# Shaping a nanobody against a YozE SAM-like domain

A tyrosine sits on a target helix with leucines and positively charged side chains nearby, offering both an aromatic face and a hydrogen-bonding hydroxyl. It belongs to a YozE SAM-like domain-containing protein from Virgibacillus. All structures and binding outcomes here are computed predictions, not measurements.

Target sequence: MVIKNSATLSRDYFQSYFKLRMNTLGCSLDEARDQTYEKFFGENEERFGKATYVHFLEAYEEMSEEIDKR

Starting nanobody: QVQLVESGGGLVQPGGSLRLSCAASGSTLILLGSGWYRQAPGKQRELVAHIMDDGATRYADSVKGRFTISRDNAKNTVYLQMNSLKPEDTAVYYCNEYRMSPSSYFGDNVEIYDSWGQGTQVTVSS

This is the structural model for those sequences.
């Protein structure tokens, strides 16, 4: 996937990607987060812009809170 | 819409091998992952193997060590190498793919779409 300068990956994208990894690979949310971080941000947290990294963090925090409330 | 075409199924004796292929065409959607599922008569469809866009894999316990999933991105094709086949592996094998719309660039509602092939029969019998 090619990300243009004016585009950012959304919080919803990261939530969907975490869910996909958890459902298909059978991994935990924390494992999905770590694998996703290495894939997208391991070299440079701003590779896709600061907003994208913030969306990644927000996606993790929101899903983590949902799991804790269960 | 993605069209998925499986091939490589057939009749094989126990202990034999087959290689299934699933070629994808007709899609501008972003590939997230590919997988193989199977369904024997009277049973529910079950996961056989999955491979994510970064290469991470998962296998059903019943096939670990015997089956290998791989993907050739240049050919837009996912493979399932099946070794040491058993009669219990007899089923229709379906490939699937998980993809998403490029509209995720705009922060719109992001949905992951799953697409399925028509299936290929694998029969393991003496």
């Amino acid at each position: 996937m090619v990300i243009k300068n004016s585009a950012t990956l959304s919080r919803d994208y990261f939530q969907s990607y975490f869910k996909l990894r958890m459902n298909t690979l059978g991994c935990s949310l924390d494992e999905a987060r770590d694998q996703t971080y290495e894939k997208f941000f391991g070299e440079n947290e701003e590779r896709f812009g600061k907003a994208t990294y913030v969306h990644f963090l927000e996606a993790y925090e929101e899903m983590s809170e949902e799991i804790d409330k269960r | 819409q993605v069209q998925l075409v499986e091939s490589g199924g057939g009749l094989v004796q126990p202990g034999g091998s087959l290689r299934l292929s699933c070629a994808a065409s007709g899609s501008t959607l972003i590939l997230l992952g590919s997988g193989w599922y199977r369904q024997a008569p009277g049973k529910q469809r079950e996961l056989v193997a999955h491979i994510m866009d970064d290469g991470a894999t998962r296998y059903a316990d019943s096939v670990k060590g015997r089956f290998t999933i791989s993907r050739d991105n240049a050919k837009n094709t996912v493979y399932l190498q099946m070794n040491s086949l058993k009669p219990e592996d007899t089923a229709v094998y379906y490939c699937n793919e998980y993809r998403m719309s490029p509209s995720s660039y705009f922060g719109d509602n992001v949905e992951i779409y799953d697409s399925w092939g028509q299936g290929t029969q694998v029969t393991v019998s003496s």

Numbering runs sequentially along each chain, without an antibody scheme. That tyrosine, the target's Tyr17, initially meets Leu32 in the binder's CDR1 loop and Met52 and Asp53 in CDR2. Every substitution is in the binder, and each mutant is compared with the parent, the best design so far.

## Ala56 to Asp

Ala56 to Asp appears inconsequential for predicted binding. This CDR2 position still touches the target's Leu25 and adds a salt bridge to Arg21, a gain perhaps offset by the cost of stripping water from the charge. The parent stays.

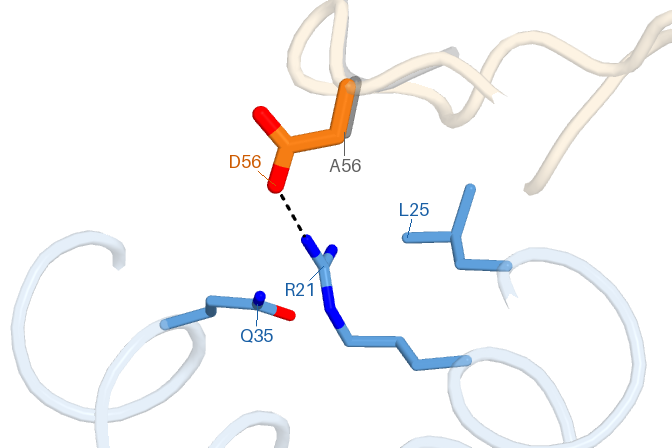
Ala56 to Asp, with the old side chain gray, the new one orange, and target Arg21, Leu25 and Gln35 blue. Throughout, dashed lines are the polar contacts of just the one model drawn; only those that persist from model to model count as bonds in the text.

## Asp53 to Ser, Ile112 to Leu

Here's the takeaway for Asp53 to Ser with Ile112 to Leu: predicted binding deteriorates. In the parent, Asp53 hydrogen-bonds to the target's Tyr17 and pairs with its Lys39, while CDR3's Ile112 rests against target Ser16 and Leu20. The mutant cannot be placed reliably, so lost charge is only one possible cause. Both are dropped.

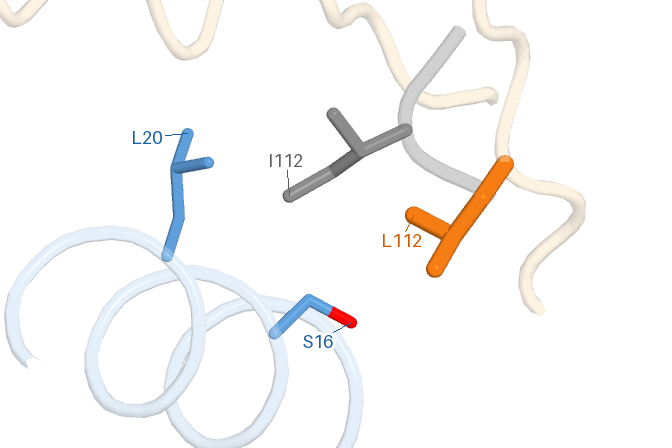
Ile112 to Leu beside target Ser16 and Leu20.

## Tyr105 to Ser

Once Tyr105 to Ser is in the sequence, expected affinity is about unchanged. This CDR3 residue trades the target's Met1 and Ile3 for contact with Tyr13 and a backbone-to-backbone hydrogen bond with Ser10, which may compensate. Tyrosine stays.

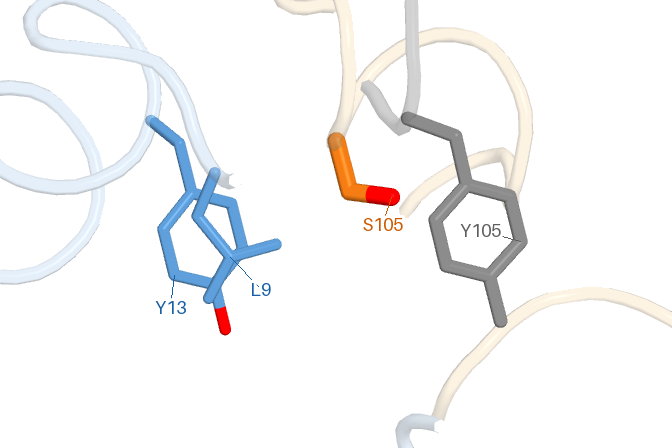
Tyr105 to Ser near target Leu9 and Tyr13, with the old binder laid onto the new pose.

## Asp53 to Ala, Tyr98 to His

The mutant combining Asp53 to Ala and Tyr98 to His, modelled with the target, is seemingly a weaker binder. Alanine cannot reproduce Asp53's polar bonds, and histidine may cover the target's Leu20 and Thr24 less well than Tyr98 in CDR3. No dependable structure emerges, and neither is kept.

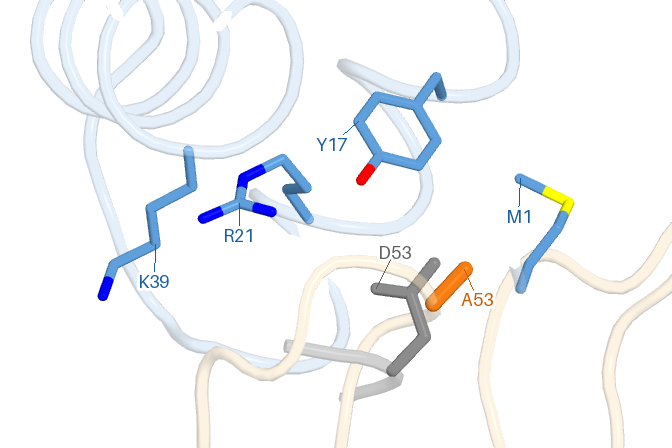
Asp53 to Ala among target Tyr17, Arg21 and Lys39.

## Ile30 to Trp, Asp54 to Glu

Ile30 to Trp with Asp54 to Glu appears detrimental to predicted binding. Ile30 in CDR1 touches the target's Met1, and Asp54 in CDR2 pairs with its Arg21. Larger replacements might fit poorly, but the mutant's geometry is uncertain. The parent stands.

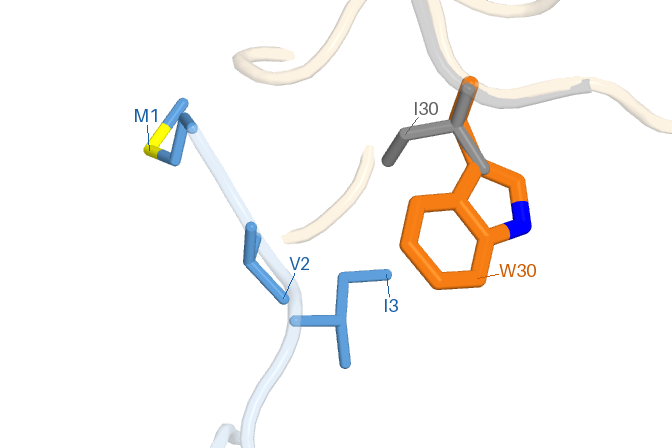
Ile30 to Trp beside target Met1, Val2 and Ile3.

## Arg58 to Leu, Tyr105 to Trp

The takeaway for Arg58 to Leu with Tyr105 to Trp: modelled binding holds steady. Leu58 in CDR2 keeps contact with the target's Leu25 but loses arginine's hydrogen bond to the Thr24 backbone. Trp105 covers target Ile3, Leu9 and Tyr13 and bonds to Ser10 through the backbone. Gains and losses may cancel, and neither substitution is adopted.

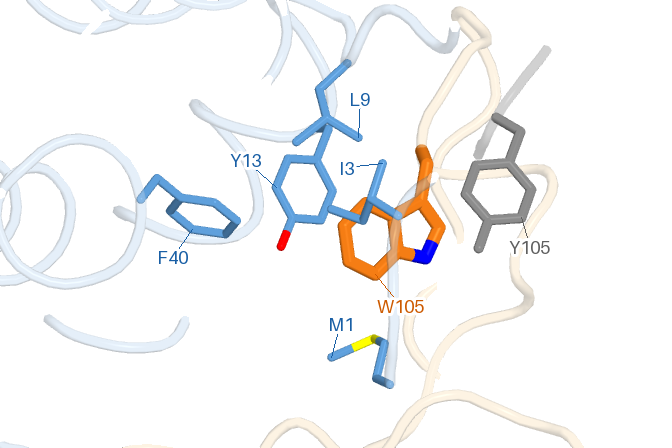
Tyr105 to Trp near target Ile3, Leu9 and Tyr13, with the old binder laid onto the new pose.

## Ala56 to Ile, Val110 to Pro

Once Ala56 to Ile and Val110 to Pro are in place, predicted affinity is higher. Ile56 reaches the target's Gln35 as well as Leu25, while Pro110 in CDR3 retains target Asp12 and Tyr13 but leaves Ser16. The binder's Met52 and Asp53 also engage target Arg21. Extra bulk at 56 plausibly helps, though its effect is not isolated. This mutant becomes the parent.

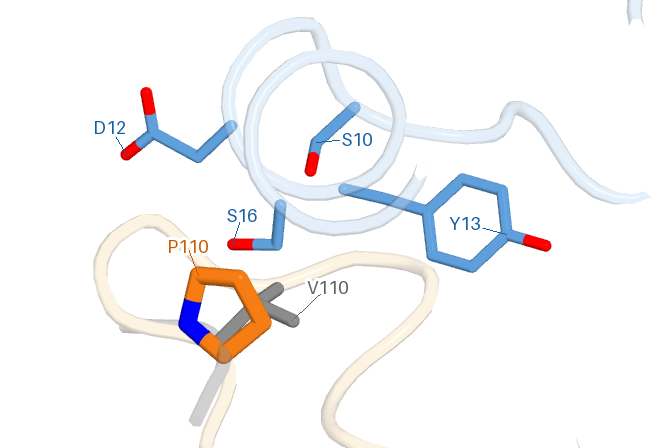
Val110 to Pro beside target Asp12, Tyr13 and Ser16.

## Ile56 to Tyr, Tyr105 to Leu

Modelled in complex, the mutant with Ile56 to Tyr and Tyr105 to Leu is seemingly a stronger binder. Tyr56 still meets the target's Leu25 and Gln35. In this parent, Tyr105 already lies against target Leu9 and Tyr13 and bonds to Ser10; leucine preserves this and adds Ile3.

The binder's His50 gains a hydrogen bond to target Thr24, while Asp53 loses its bridge to Arg21. Better nonpolar fit may explain the result, and both substitutions carry forward.

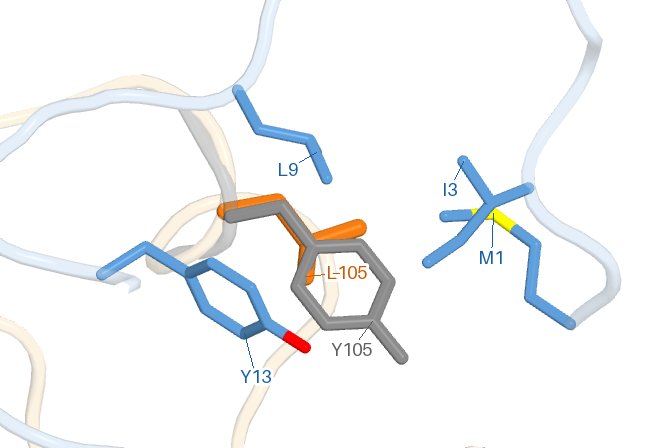
Tyr105 to Leu among target Met1, Ile3, Leu9 and Tyr13.

## Pro110 to Val

Reverting Pro110 to Val appears inconsequential for computed binding. Valine regains the target's Ser16, but binder Pro102 and Asn109 lose interactions with target Met1 and Asp12, respectively. Proline stays, though the tie suggests that the earlier gain owes more to Ile56.

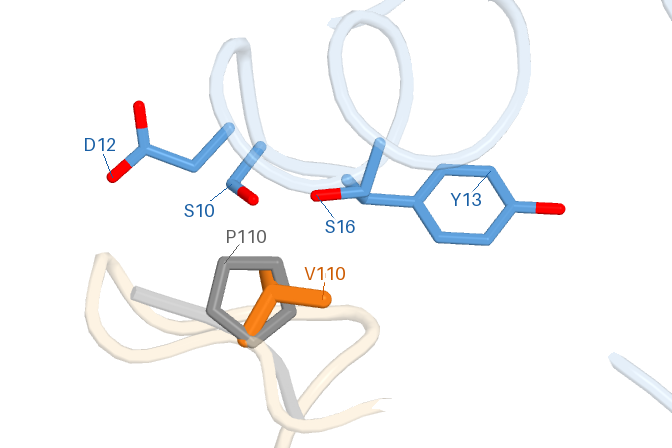
Pro110 to Val beside target Asp12, Tyr13 and Ser16.

## Thr28 to His, Tyr56 to Pro, Tyr98 to Trp

For Thr28 to His, Tyr56 to Pro and Tyr98 to Trp, the takeaway is that predicted binding deteriorates sharply. Thr28 in CDR1 only grazes the target's Met1. Proline could distort CDR2, and tryptophan could crowd target Leu20 and Thr24, but there is no trustworthy structure to check. All are discarded.

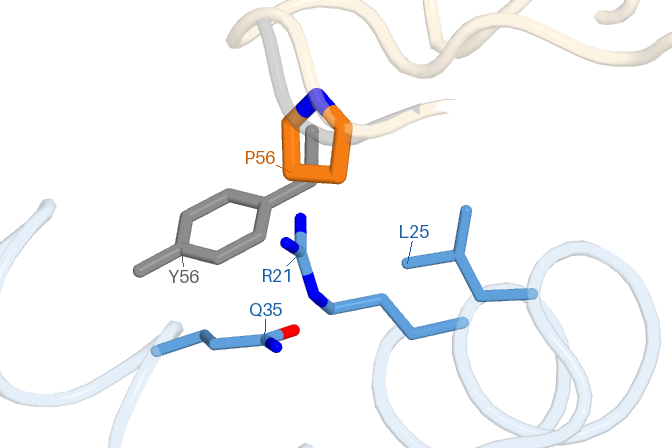
Tyr56 to Pro near target Arg21, Leu25 and Gln35.

## Thr28 to Leu, Tyr98 to Thr, Phe106 to Tyr

With Thr28 to Leu, Tyr98 to Thr and Phe106 to Tyr in the sequence, expected affinity is far lower. Phe106 in CDR3 lies along the target's Ala7, Thr8 and Leu9, where a hydroxyl might be unwelcome, and Thr98 offers less surface than tyrosine. The mutant's placement is unresolved, so the cause stays open. The parent remains.

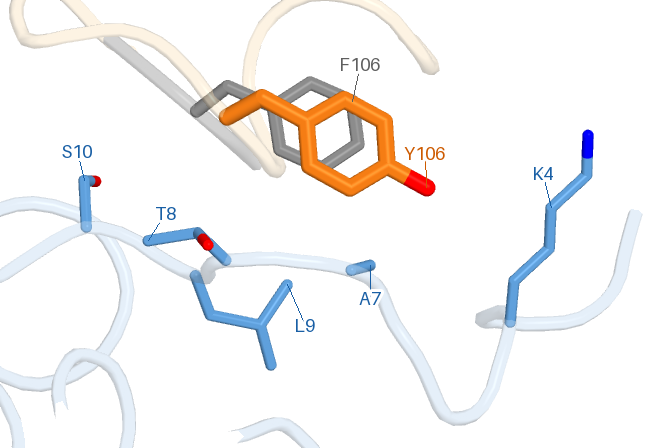
Phe106 to Tyr along target Ala7, Thr8 and Leu9.

## Gly107 to Ser

The Gly107 to Ser mutant, modelled with the target, seemingly binds more strongly. Both residues make a backbone hydrogen bond with the target's Ser10. Nearby in CDR3, Asp108 no longer sits close to the like-charged target Asp12, though Asn109 loses its hydrogen bond there. Serine may reshape the loop and ease repulsion. It is kept.

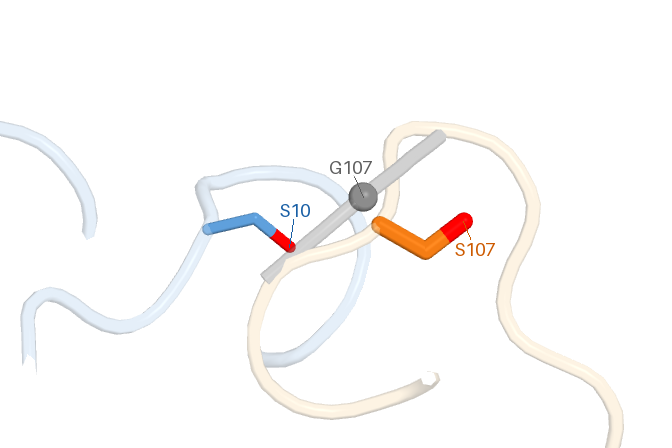
Gly107 to Ser beside target Ser10.

## Tyr56 to Leu, Tyr98 to Phe, Pro110 to Phe

Together, Tyr56 to Leu, Tyr98 to Phe and Pro110 to Phe appear severely detrimental to predicted binding. Phe110 may be too large for proline's place against the target's Asp12 and Tyr13, but both replaced tyrosines are also interface residues. Without a credible complex the contacts cannot settle this, and none is retained.

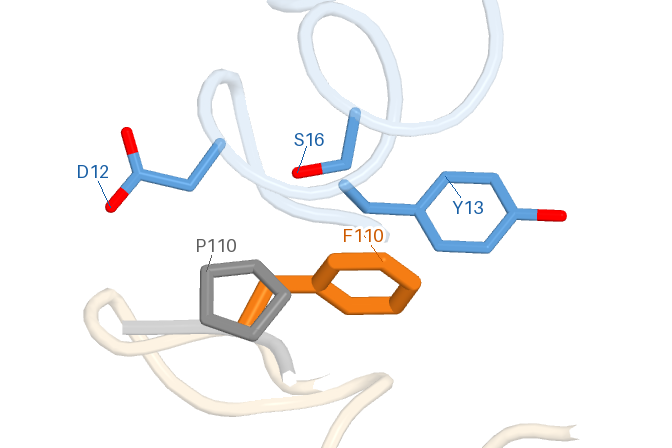
Pro110 to Phe beside target Asp12, Tyr13 and Ser16.

## Ser104 to Gly, Leu105 to Tyr, Pro110 to Val

Here's the takeaway for Ser104 to Gly, Leu105 to Tyr and Pro110 to Val: predicted binding improves. Tyr105 adds the target's Met1 and Leu9, and Val110 adds its Ser16 and a backbone hydrogen bond with Asp12. Binder Leu32 loses target Tyr17. Position 104 only skims the target either way, although glycine might help CDR3 settle. Credit cannot be divided, and all three enter the parent.

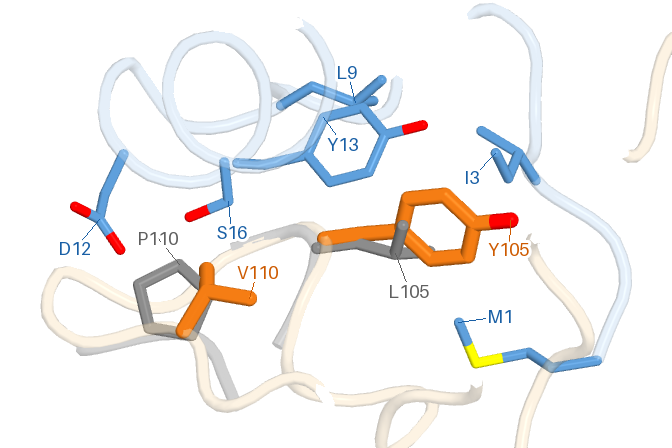
Leu105 to Tyr and Pro110 to Val with target Met1, Ile3, Leu9, Asp12, Tyr13 and Ser16.

## Asp53 to Tyr, Arg58 to Leu

Once Asp53 to Tyr and Arg58 to Leu are introduced, computed affinity is far lower. No reliable arrangement is found, but tyrosine cannot supply the salt bridge to the target's Lys39. Since an earlier mutant tolerates Leu58, position 53 is the likelier cause. The parent is unchanged.

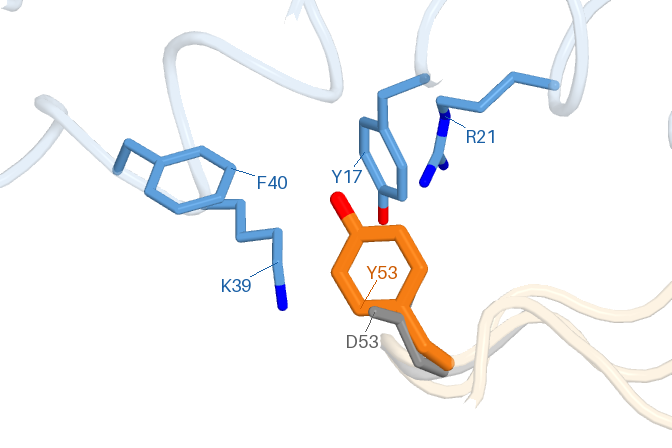
Asp53 to Tyr near target Tyr17, Arg21 and Lys39, with the mutant laid onto the parent's pose.

## Arg58 to Tyr, Tyr98 to Lys

The mutant with Arg58 to Tyr and Tyr98 to Lys is, as modelled, seemingly no different as a binder. Tyr58 keeps the target's Leu25 and Lys98 keeps its Leu20, probably through lysine's hydrocarbon stem. Both lose target Thr24, which binder Leu47 now touches. Neither is carried forward.

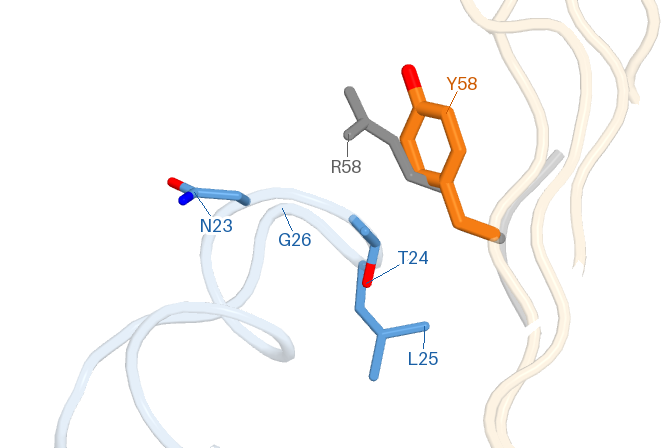
Arg58 to Tyr beside target Thr24, Leu25 and Gly26.

## What this target wants

The best design carries Ala56 to Tyr, Ser104 to Gly and Gly107 to Ser. It is predicted to bind far better than the start, with a confidently modelled interface.

Final sequence: QVQLVESGGGLVQPGGSLRLSCAASGSTLILLGSGWYRQAPGKQRELVAHIMDDGYTRYADSVKGRFTISRDNAKNTVYLQMNSLKPEDTAVYYCNEYRMSPSGYFSDNVEIYDSWGQGTQVTVSS

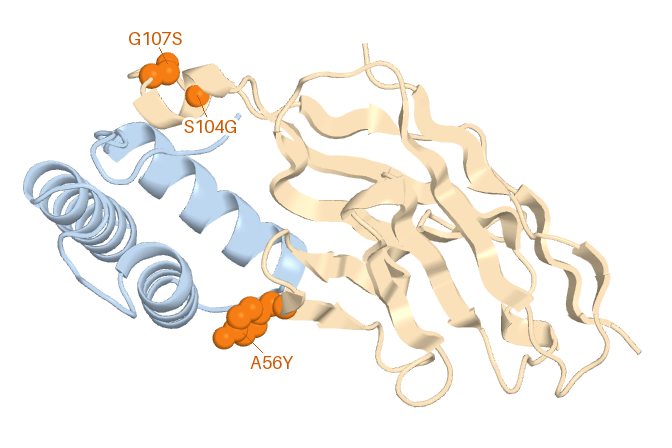
The final complex, with the target pale blue, the binder pale orange and side chains that differ from the start as orange spheres.

In CDR2, the predictions favor acidic Asp53 and Asp54 facing the target's Lys39 and Arg21, nonpolar Met52 against its Tyr17 and Leu20, and a bulky residue such as Tyr56 over its Leu25 and Gln35. Position 58 appears more permissive.

In CDR3, they favor large, mostly nonpolar residues at 105 and 106 along the target's N-terminal loop, backbone bonds to its Ser10, serine at 107 and a compact residue at 110. Position 98 covers target Leu20 with tyrosine or, alongside Tyr58, lysine.

The predictions discourage negative charge close to the target's Asp12 and removal of the binder's Asp53. Both cautions are inferences: the first rests on one mutant, and Asp53 is never changed alone.